Nanobody against the DinB-like protein from Acidobacteriota: notes on the interface

The target is DinB, annotated as a damage-inducible protein, from Acidobacteriota; the chain used here may be one domain of it. The structures are models and the effects on binding are judged in silico, from how a model rates each interface; nothing here is measured.

Target sequence: MSLTPNQAKVIADYTLTDYEHERAPTKRVISAVPAGQESYAPSAKCMKSLDLAWHLASSELFFLNGVCSGQFSSGESKRPDHIRNAQDVLAWYEENLPPAVARARQLSAEQLAQVIDFFGMMQLPGVVYLTLMVKHSAHHRGQLSAYLRPMGAKVPGIYGPSGDTQ

Starting nanobody: QVQLQESGGGLVQAGGSLRLSCAASGSIISDNINGWYRQAPGKEREFVATIIPFGMTFYADSVKGRFTISRDNAKNTVYLQMNSLKPEDTAVYYCAVAIGSKSVKEEDYQYWGQGTQVTVSS

A model of the two together, with the target as the first chain:
């Protein structure tokens, strides 16, 4: 896939504006994880709730940093020892994501169109990884939302009311 | 010192299944690059499967649809489910981990297991 710089910039402007609207639902779902439920998973094959919340939050920074720097590497998403509950994840999210988004908005059209390697497995324009970030977050937010009721929490609205907000 | 331990190899008849496990000392499996490679007698070691940060998976064409890589972060373990085994799958299977890597190329893996023998009889 290739894009002109103008095409890449238009897509990036839309995607980053759309992403800002996604942050509030993401925060609502993370904040709904009850204290004491950090180890919940619906089965042994599923991520634990705190690890899933961390995965959701940290992947956004991973994609933003990769696009801004022009390269992706492993080992940046390990949950820090001080992140012990949903409130710690939220505090980290609020501290780290706004500056990363601001940096992404400053990328040139040429940088956004530049093809970036992803672990040798795919090569896409930088802006396309921003679109993958949004899709990845929506997927995992949906996954975490499904954990909430079994954990004894109400499911917040995402793009409209849930069964618990009506 | 990171150590990798493979298990689950053995003798199986064609059409059968095996599940290989690779347990790591320390928490190096999650959010890193985990791979499976294999080496048949007289052949070069070849790529089988990889799982990269955030759960994306990739497979060699020869195993697509038959093999599934997965991991269990709580157990610090990566798996290779091998179904519909063929005699051509006979090899020593190695797990590997790359930390801080920008690619999934074989030379980028820093840690390798000792290997487990898989033998598929006709």
């Amino acid at each position: 896939m290739s894009l002109t710089p103008n095409q890449a910039k238009v897509i990036a402007d839309y995607t980053l504006t759309d992403y800002e609207h996604e942050r509030a639902p993401t925060k609502r779902v993370i904040s709904a994880v009850p204290a004491g439920q950090e180890s919940y998973a619906p089965s042994a094959k599923c991520m634990k709730s705190l690890d899933l919340a961390w995965h959701l939050a940290s992947s956004e920074l991973f994609f933003l940093n990769g696009v801004c720097s022009g390269q992706f590497s492993s080992g940046e998403s390990k949950r820090p020892d001080h992140i012990r509950n949903a409130q710690d994840v939220l505090a980290w999210y609020e501290e780290n994501l706004p500056p990363a988004v601001a940096r992404a908005r400053q990328l040139s059209a040429e940088q956004l169109a530049q093809v970036i390697d992803f672990f040798g497995m795919m090569q896409l324009p930088g802006v396309v990884y921003l679109t993958l970030m949004v899709k990845h977050s929506a997927h995992h937010r949906g996954q975490l939302s499904a954990y909430l009721r079994p954990m004894g929490a109400k499911v917040p609205g995402i793009y409209g009311p849930s069964g618990d907000t009506q | 010192q990171v150590q990798l331990q493979e298990s689950g190899g053995g003798l199986v008849q064609a059409g059968g299944s095996l599940r290989l496990s690779c347990a790591a000392s320390g928490s190096i499996i999650s959010d890193n690059i985990n791979g499976w490679y294999r080496q048949a007698p007289g052949k070069e070691r070849e790529f089988v499967a990889t799982i990269i940060p955030f759960g994306m998976t990739f497979y060699a064409d020869s195993v697509k649809g038959r093999f599934t890589i997965s991991r269990d972060n709580a157990k610090n373990t990566v798996y290779l489910q091998m179904n519909s085994l063929k005699p051509e799958d006979t090899a020593v299977y190695y797990c590997a981990v790359a930390i801080g890597s920008k690619s999934v190329k074989e030379e980028d893996y820093q840690y390798w297991g000792q290997g487990t023998q898989v033998t598929v009889s006709s």

Residues are numbered sequentially along each chain, not by an antibody scheme. The starting design sets all three CDRs on a largely nonpolar patch edged by polar loops. In CDR2, Phe54 packs against the target's helices at His55, Ser59 and Phe62, while Ile52, Met56 and Phe58 cover the strand residues Phe118 and Met121 and the neighbouring Phe119. CDR3 runs along the target's loops: Gly100 and Ser101 bond through their backbones to Ser74, Lys102 reaches Gln71, and Val104 pairs backbone to backbone with Phe119. In CDR1, Asp31 meets Ser77 and Ile33 rests on Ser74 and Phe119. This is the first baseline.

The first design makes three edits: glycine in place of Asp31, tyrosine in place of Phe54 and phenylalanine in place of Met56. Asp31 hydrogen-bonds to the target's Ser77, Phe54 packs on His55, Ser59, Phe62 and Ser77, and Met56 touches only Phe118. The design ranks higher than the start in the predictions and becomes the baseline. Tyr54 keeps the helix packing and adds hydrogen bonds to the target's Ser58 and to the backbone of Ser77. Phe56 now meets Phe63, Phe118, Leu132 and His136, and Gly31 pairs through its backbone with Glu76. A larger aromatic surface at 56 and a hydroxyl at 54 plausibly help, but the three edits arrive together and their shares can't be separated.

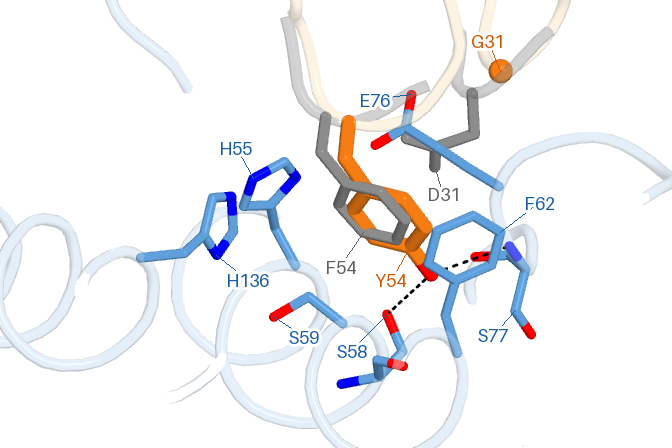
Close-up of tyrosine in place of Phe54 and glycine in place of Asp31, with the old side chains in gray, the new ones in orange and the target's His55, Ser58, Ser59, Phe62, Glu76, Ser77 and His136 in blue. In every panel, a dashed line is a polar contact in that particular model; the text follows the consensus of the predictions, so the two can differ.

Next comes valine in place of Ile52, a CDR2 residue that packs on the target's Phe118 and Phe119. This small trim ranks higher, and valine joins the baseline. Val52 touches the same two phenylalanines. Around it, the binder's Phe47 gains Met121, Tyr54 gains His136 and Phe58 gains Phe118, so the slightly smaller side chain may let its neighbours settle closer.

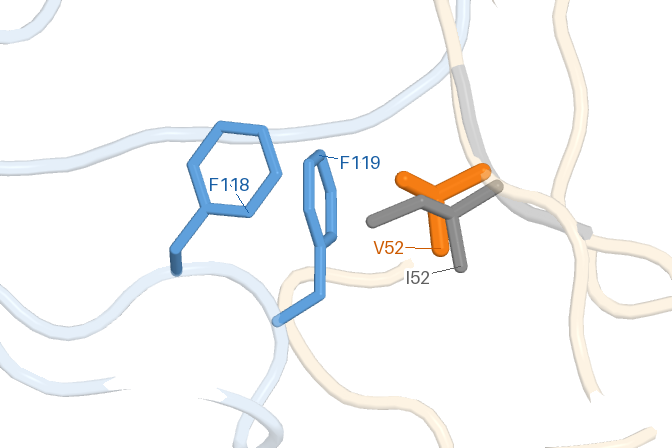
Close-up of valine in place of Ile52, with the target's Phe118 and Phe119.

Another design combines isoleucine in place of Phe56, tryptophan in place of Phe58 and threonine in place of Ser103. Phe56 sits among the target's Phe63, Phe118, Leu132 and His136; Phe58 covers Phe118, Met121 and Met122; Ser103 only grazes Phe119 and Gly120. The result ranks far lower, and the baseline stands. Ile56 holds on to Phe118 alone, Trp58 loses Phe118, and Thr103 is as marginal as the serine was. Losing the aromatic ring at 56 probably costs contact, though the design can't say which edit does the most harm.

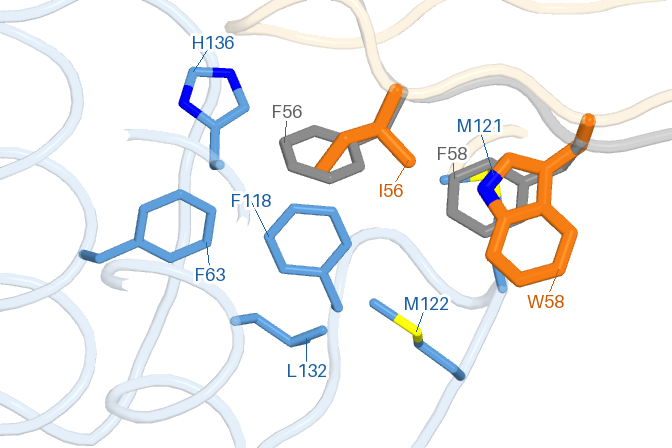
Close-up of isoleucine in place of Phe56 and tryptophan in place of Phe58, with the target's Phe63, Phe118, Met121, Met122, Leu132 and His136.

Attention returns to CDR2 with glutamine in place of Tyr54. In the baseline, Tyr54 packs on the target's His55, Ser58, Ser59, Phe62, Ser77 and His136, and its side chain hydrogen-bonds to Ser58, both side chain and backbone. With glutamine the design ranks lower and is set aside. Gln54 makes a hydrogen bond to Ser59 but packs only on Ser59 and Phe62. Polarity without an aromatic ring seems too little here.

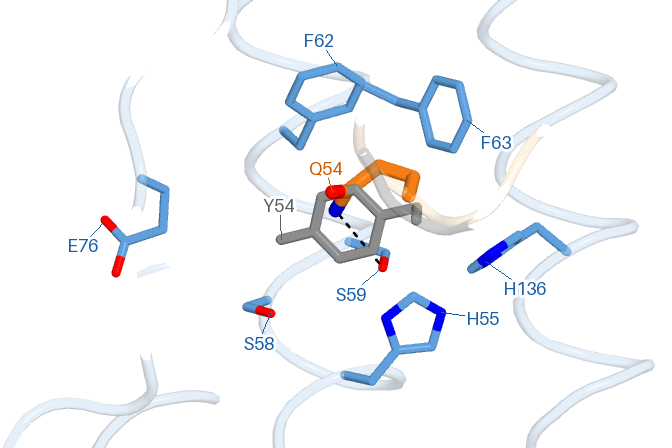
Close-up of glutamine in place of Tyr54, with the target's His55, Ser58, Ser59, Phe62, Phe63, Glu76 and His136.

Phenylalanine in place of Tyr54 asks the opposite question, keeping the ring and removing only the hydroxyl. This design also ranks lower than the baseline, which is unchanged. Phe54 still packs on the target's His55, Ser58, Ser59, Phe62 and Ser77, but both hydrogen bonds to Ser58 are gone, as is the contact with His136. Since the hydroxyl is the only thing removed, it likely earns its place.

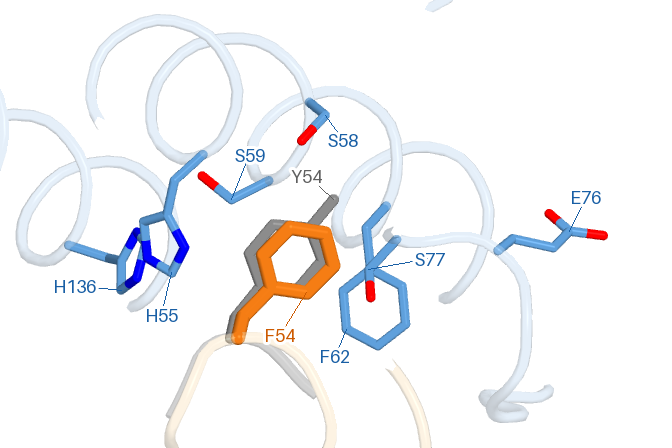
Close-up of phenylalanine in place of Tyr54, with the target's His55, Ser58, Ser59, Phe62, Glu76, Ser77 and His136.

Leucine in place of Tyr54 gives up ring and hydroxyl together, leaving a compact greasy side chain against the same helix residues. It ranks lower too, and tyrosine stays. Leu54 packs on the target's His55, Ser59, Phe62 and Phe63 with no hydrogen bond. Nearby, Phe47 lets go of Met121, and Phe58 loses Phe118 and Met122. Nonpolar bulk alone does not appear to replace tyrosine.

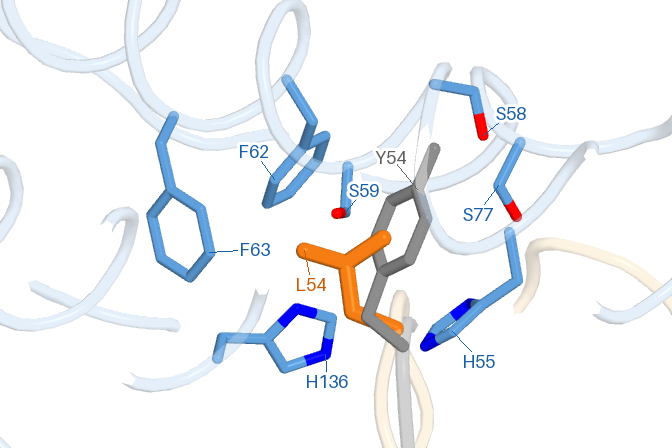
Close-up of leucine in place of Tyr54, with the target's His55, Ser58, Ser59, Phe62, Phe63, Ser77 and His136.

In CDR3, serine in place of Val104 swaps a nonpolar side chain for a small polar one. Val104 pairs backbone to backbone with the target's Phe119 and packs on Met121. The serine version ranks higher and is the new baseline. Ser104 keeps the backbone pairing and adds a side-chain hydrogen bond to the backbone of Phe119, at the price of the Met121 packing. That extra bond is the likeliest gain.

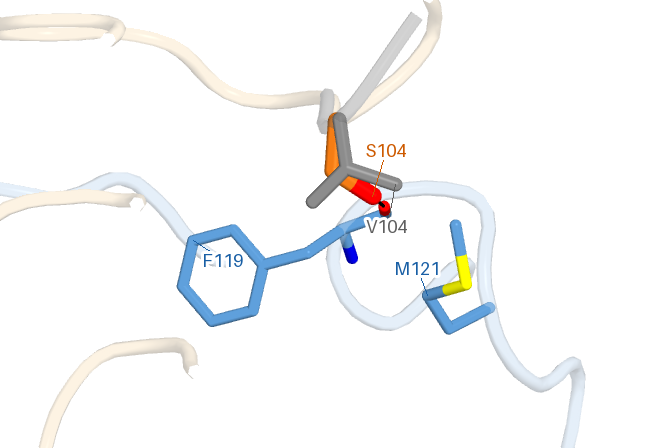
Close-up of serine in place of Val104, with the target's Phe119 and Met121.

Three CDR2 edits follow in one design: isoleucine in place of Val52, aspartate in place of Tyr54 and isoleucine in place of Phe58. Between them the old residues cover the target's Phe118 and Phe119, the helix around Ser58 and Phe62, and the two methionines, Met121 and Met122. The design ranks far lower, so none of the three is kept. The model does not place the new residues with any certainty, which leaves no contacts to interpret. Swapping two aromatic residues for a charged and an aliphatic one is a plausible cause, but the blame can't be divided.

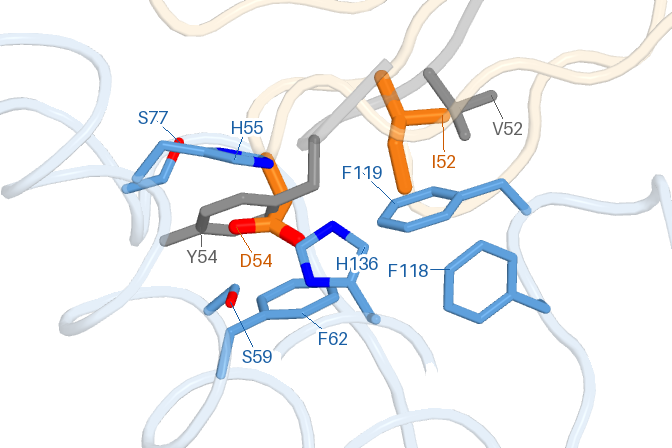
Close-up of aspartate in place of Tyr54 and isoleucine in place of Val52, with the target's His55, Ser59, Phe62, Ser77, Phe118, Phe119 and His136.

The next design spreads its edits: asparagine in place of Gly31, glutamate in place of Thr50 and glycine in place of Ile99. Gly31 lies close to the target's Ser74, Gly75 and Ser77 without much contact, Thr50 packs on Met121, and Ile99 just reaches Ser74. It ranks far lower, and the baseline holds. Asn31 actually gains a hydrogen bond to Ser77 and packing on Lys78, Glu50 still lies on Met121, and Ser101 loses its backbone-to-backbone bond with Ser74. A charge set against nonpolar Met121 is a reasonable suspect, though not an isolated one.

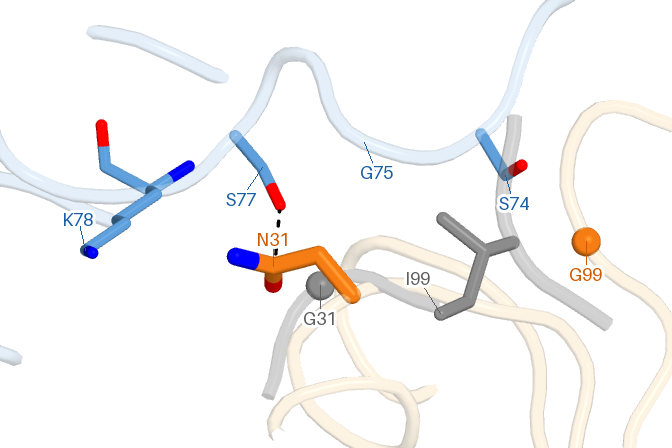
Close-up of asparagine in place of Gly31 and glycine in place of Ile99, with the target's Ser74, Gly75, Ser77 and Lys78.

Tyrosine in place of Asn32 puts a large aromatic residue in CDR1 where asparagine only skims the target's Ser74. The design ranks level with the baseline, which is kept. Tyr32 packs on Gly75, and Ile99 and Gly100 pick up backbone hydrogen bonds with Ser74, but Ser101 loses its own bonds there and Lys102 its packing on Gln71. Gains and losses seem to cancel.

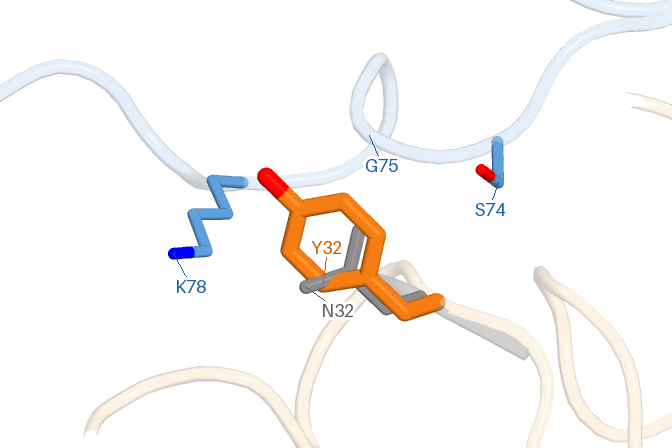
Close-up of tyrosine in place of Asn32, with the target's Ser74, Gly75 and Lys78.

CDR2 is then edited at three places again, with alanine in place of Val52, tryptophan in place of Tyr54 and tyrosine in place of Phe58. The residues replaced still cover the target's Phe118 and Phe119, the Ser58 helix, and Met121 with Met122. This combination ranks far lower and goes no further. Trp54 packs on the same helix and loop residues as tyrosine but makes no hydrogen bond, Ala52 no longer touches either phenylalanine, and Tyr58 keeps only Met121. Reduced nonpolar cover over the strand may explain much of the drop, with no single edit shown to be responsible.

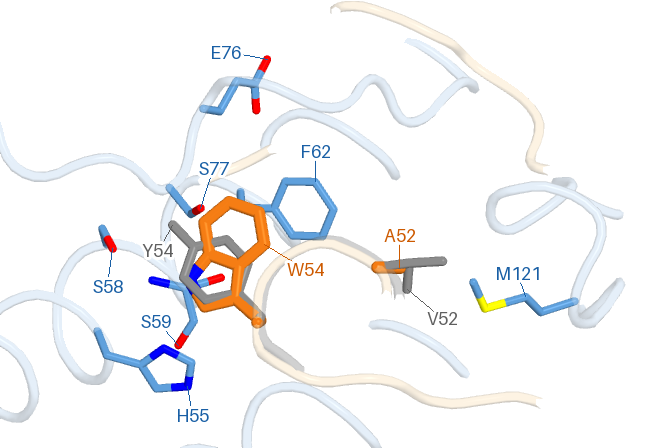
Close-up of tryptophan in place of Tyr54 and alanine in place of Val52, with the target's His55, Ser58, Ser59, Phe62, Glu76, Ser77 and Met121.

Aspartate in place of Gly55 changes a CDR2 residue that has no steady contact with the target. The design ranks higher, and Asp55 enters the baseline. The aspartate makes no steady contact either; the one gain is elsewhere, where the binder's Ile33 now packs on Ser74. The contacts do not really account for the improvement.

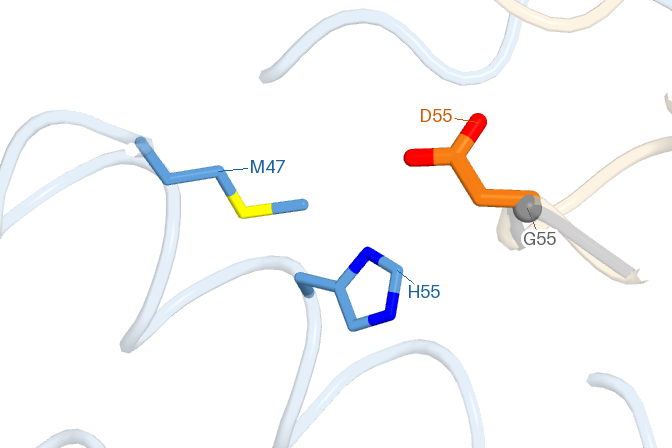
Close-up of aspartate in place of Gly55, with the target's Met47 and His55.

Leucine in place of Ser104 returns a nonpolar side chain to the CDR3 position whose serine bonds to the backbone of the target's Phe119. It ranks far lower, and serine remains. Leu104 keeps the backbone pairing and packs on Phe119 and Met121, yet loses the side-chain hydrogen bond. As with valine, added packing does not seem to make up for that bond.

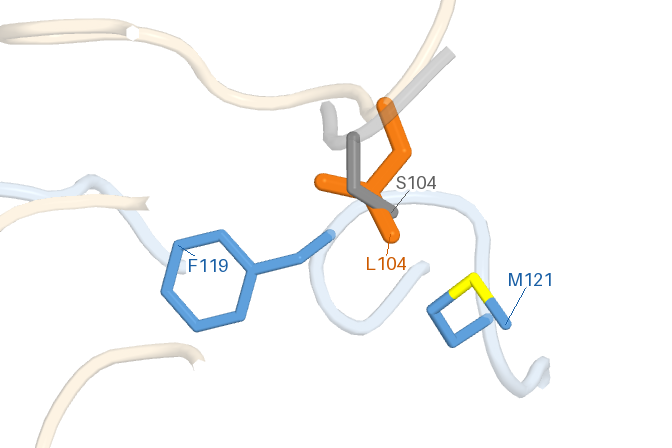
Close-up of leucine in place of Ser104, with the target's Phe119 and Met121.

Phenylalanine in place of Ile33 enlarges a CDR1 side chain that packs on the target's Ser74 and Phe119. The design ranks lower than the baseline and is not adopted. Phe33 keeps Phe119 but drops Ser74, while Gly31 loses its backbone bond with Gly75, Val52 its contact with Phe118 and Phe56 its contact with Leu132. The ring is probably too bulky for this spot.

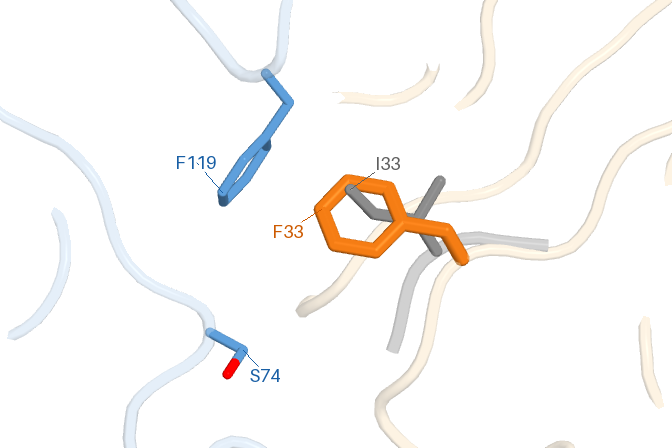
Close-up of phenylalanine in place of Ile33, with the target's Ser74 and Phe119.

Valine in place of Asp55 tests a nonpolar side chain where the aspartate has no steady contact. The design ranks far lower, and Asp55 stays. Val55 only brushes the target's His55, and Ile33 loses Ser74 again. These small shifts do not explain so large a drop, though a nonpolar side chain with little to pack on is unlikely to help.

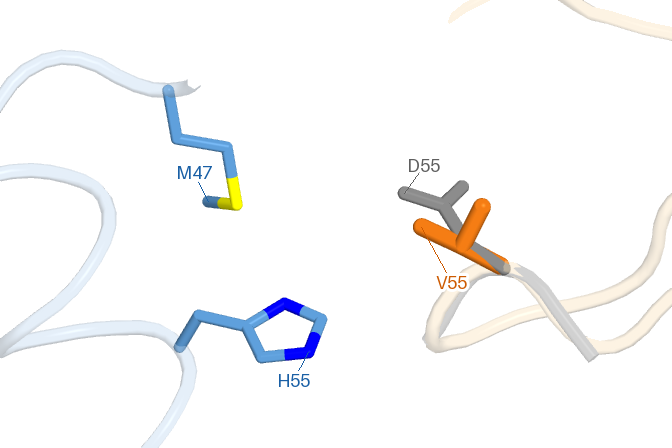
Close-up of valine in place of Asp55, with the target's Met47 and His55.

The baseline at this point is the best design overall. It carries Gly31, Val52, Tyr54, Asp55, Phe56 and Ser104, ranks far higher than the start, and has a confidently predicted interface.

Final nanobody: QVQLQESGGGLVQAGGSLRLSCAASGSIISGNINGWYRQAPGKEREFVATIVPYDFTFYADSVKGRFTISRDNAKNTVYLQMNSLKPEDTAVYYCAVAIGSKSSKEEDYQYWGQGTQVTVSS

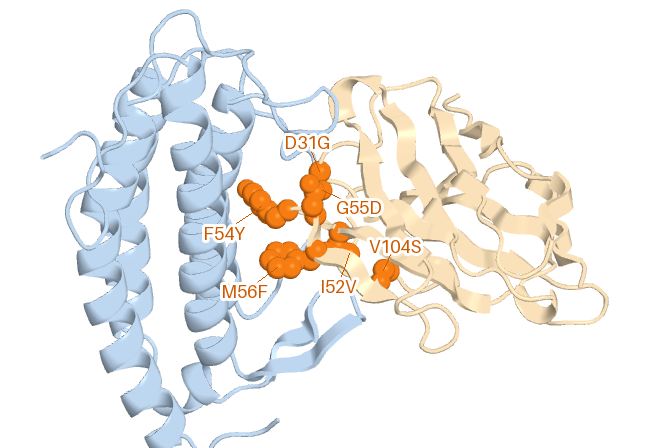
The whole final complex, with the target in pale blue, the binder in pale orange and the side chains that differ from the start as orange spheres.

What the predictions favor on this target is an aromatic, nonpolar CDR2 framed by hydrogen bonds to the loops. Position 54 is the clearest case: it wants tyrosine, whose ring lies on the target's His55, Ser59 and Phe62 while its hydroxyl serves Ser58. Phenylalanine, glutamine and leucine each rank lower on their own. Position 52 suits valine over isoleucine against Phe118 and Phe119. Phenylalanine looks best at 56, among Phe63, Phe118, Leu132 and His136, and at 58, over Phe118 and the two methionines, but the alternatives there were only tried alongside other edits. Position 104 calls for a small polar side chain that can bond to the backbone of Phe119, and both valine and leucine do worse. Ile33 is better left alone, Asn32 tolerates tyrosine without benefit, and Asp55 outranks both glycine and valine for reasons the contacts leave open. Glycine at 31 is carried in the best design, though its own contribution is untested. The backbone bonds from Gly100 and Ser101 to Ser74, and Lys102's reach to Gln71, run through the final interface and are worth preserving. The things to avoid are losing the ring or hydroxyl at 54, greasy side chains at 104 and 55, extra bulk at 33 and, more tentatively, a negative charge at 50 beside Met121.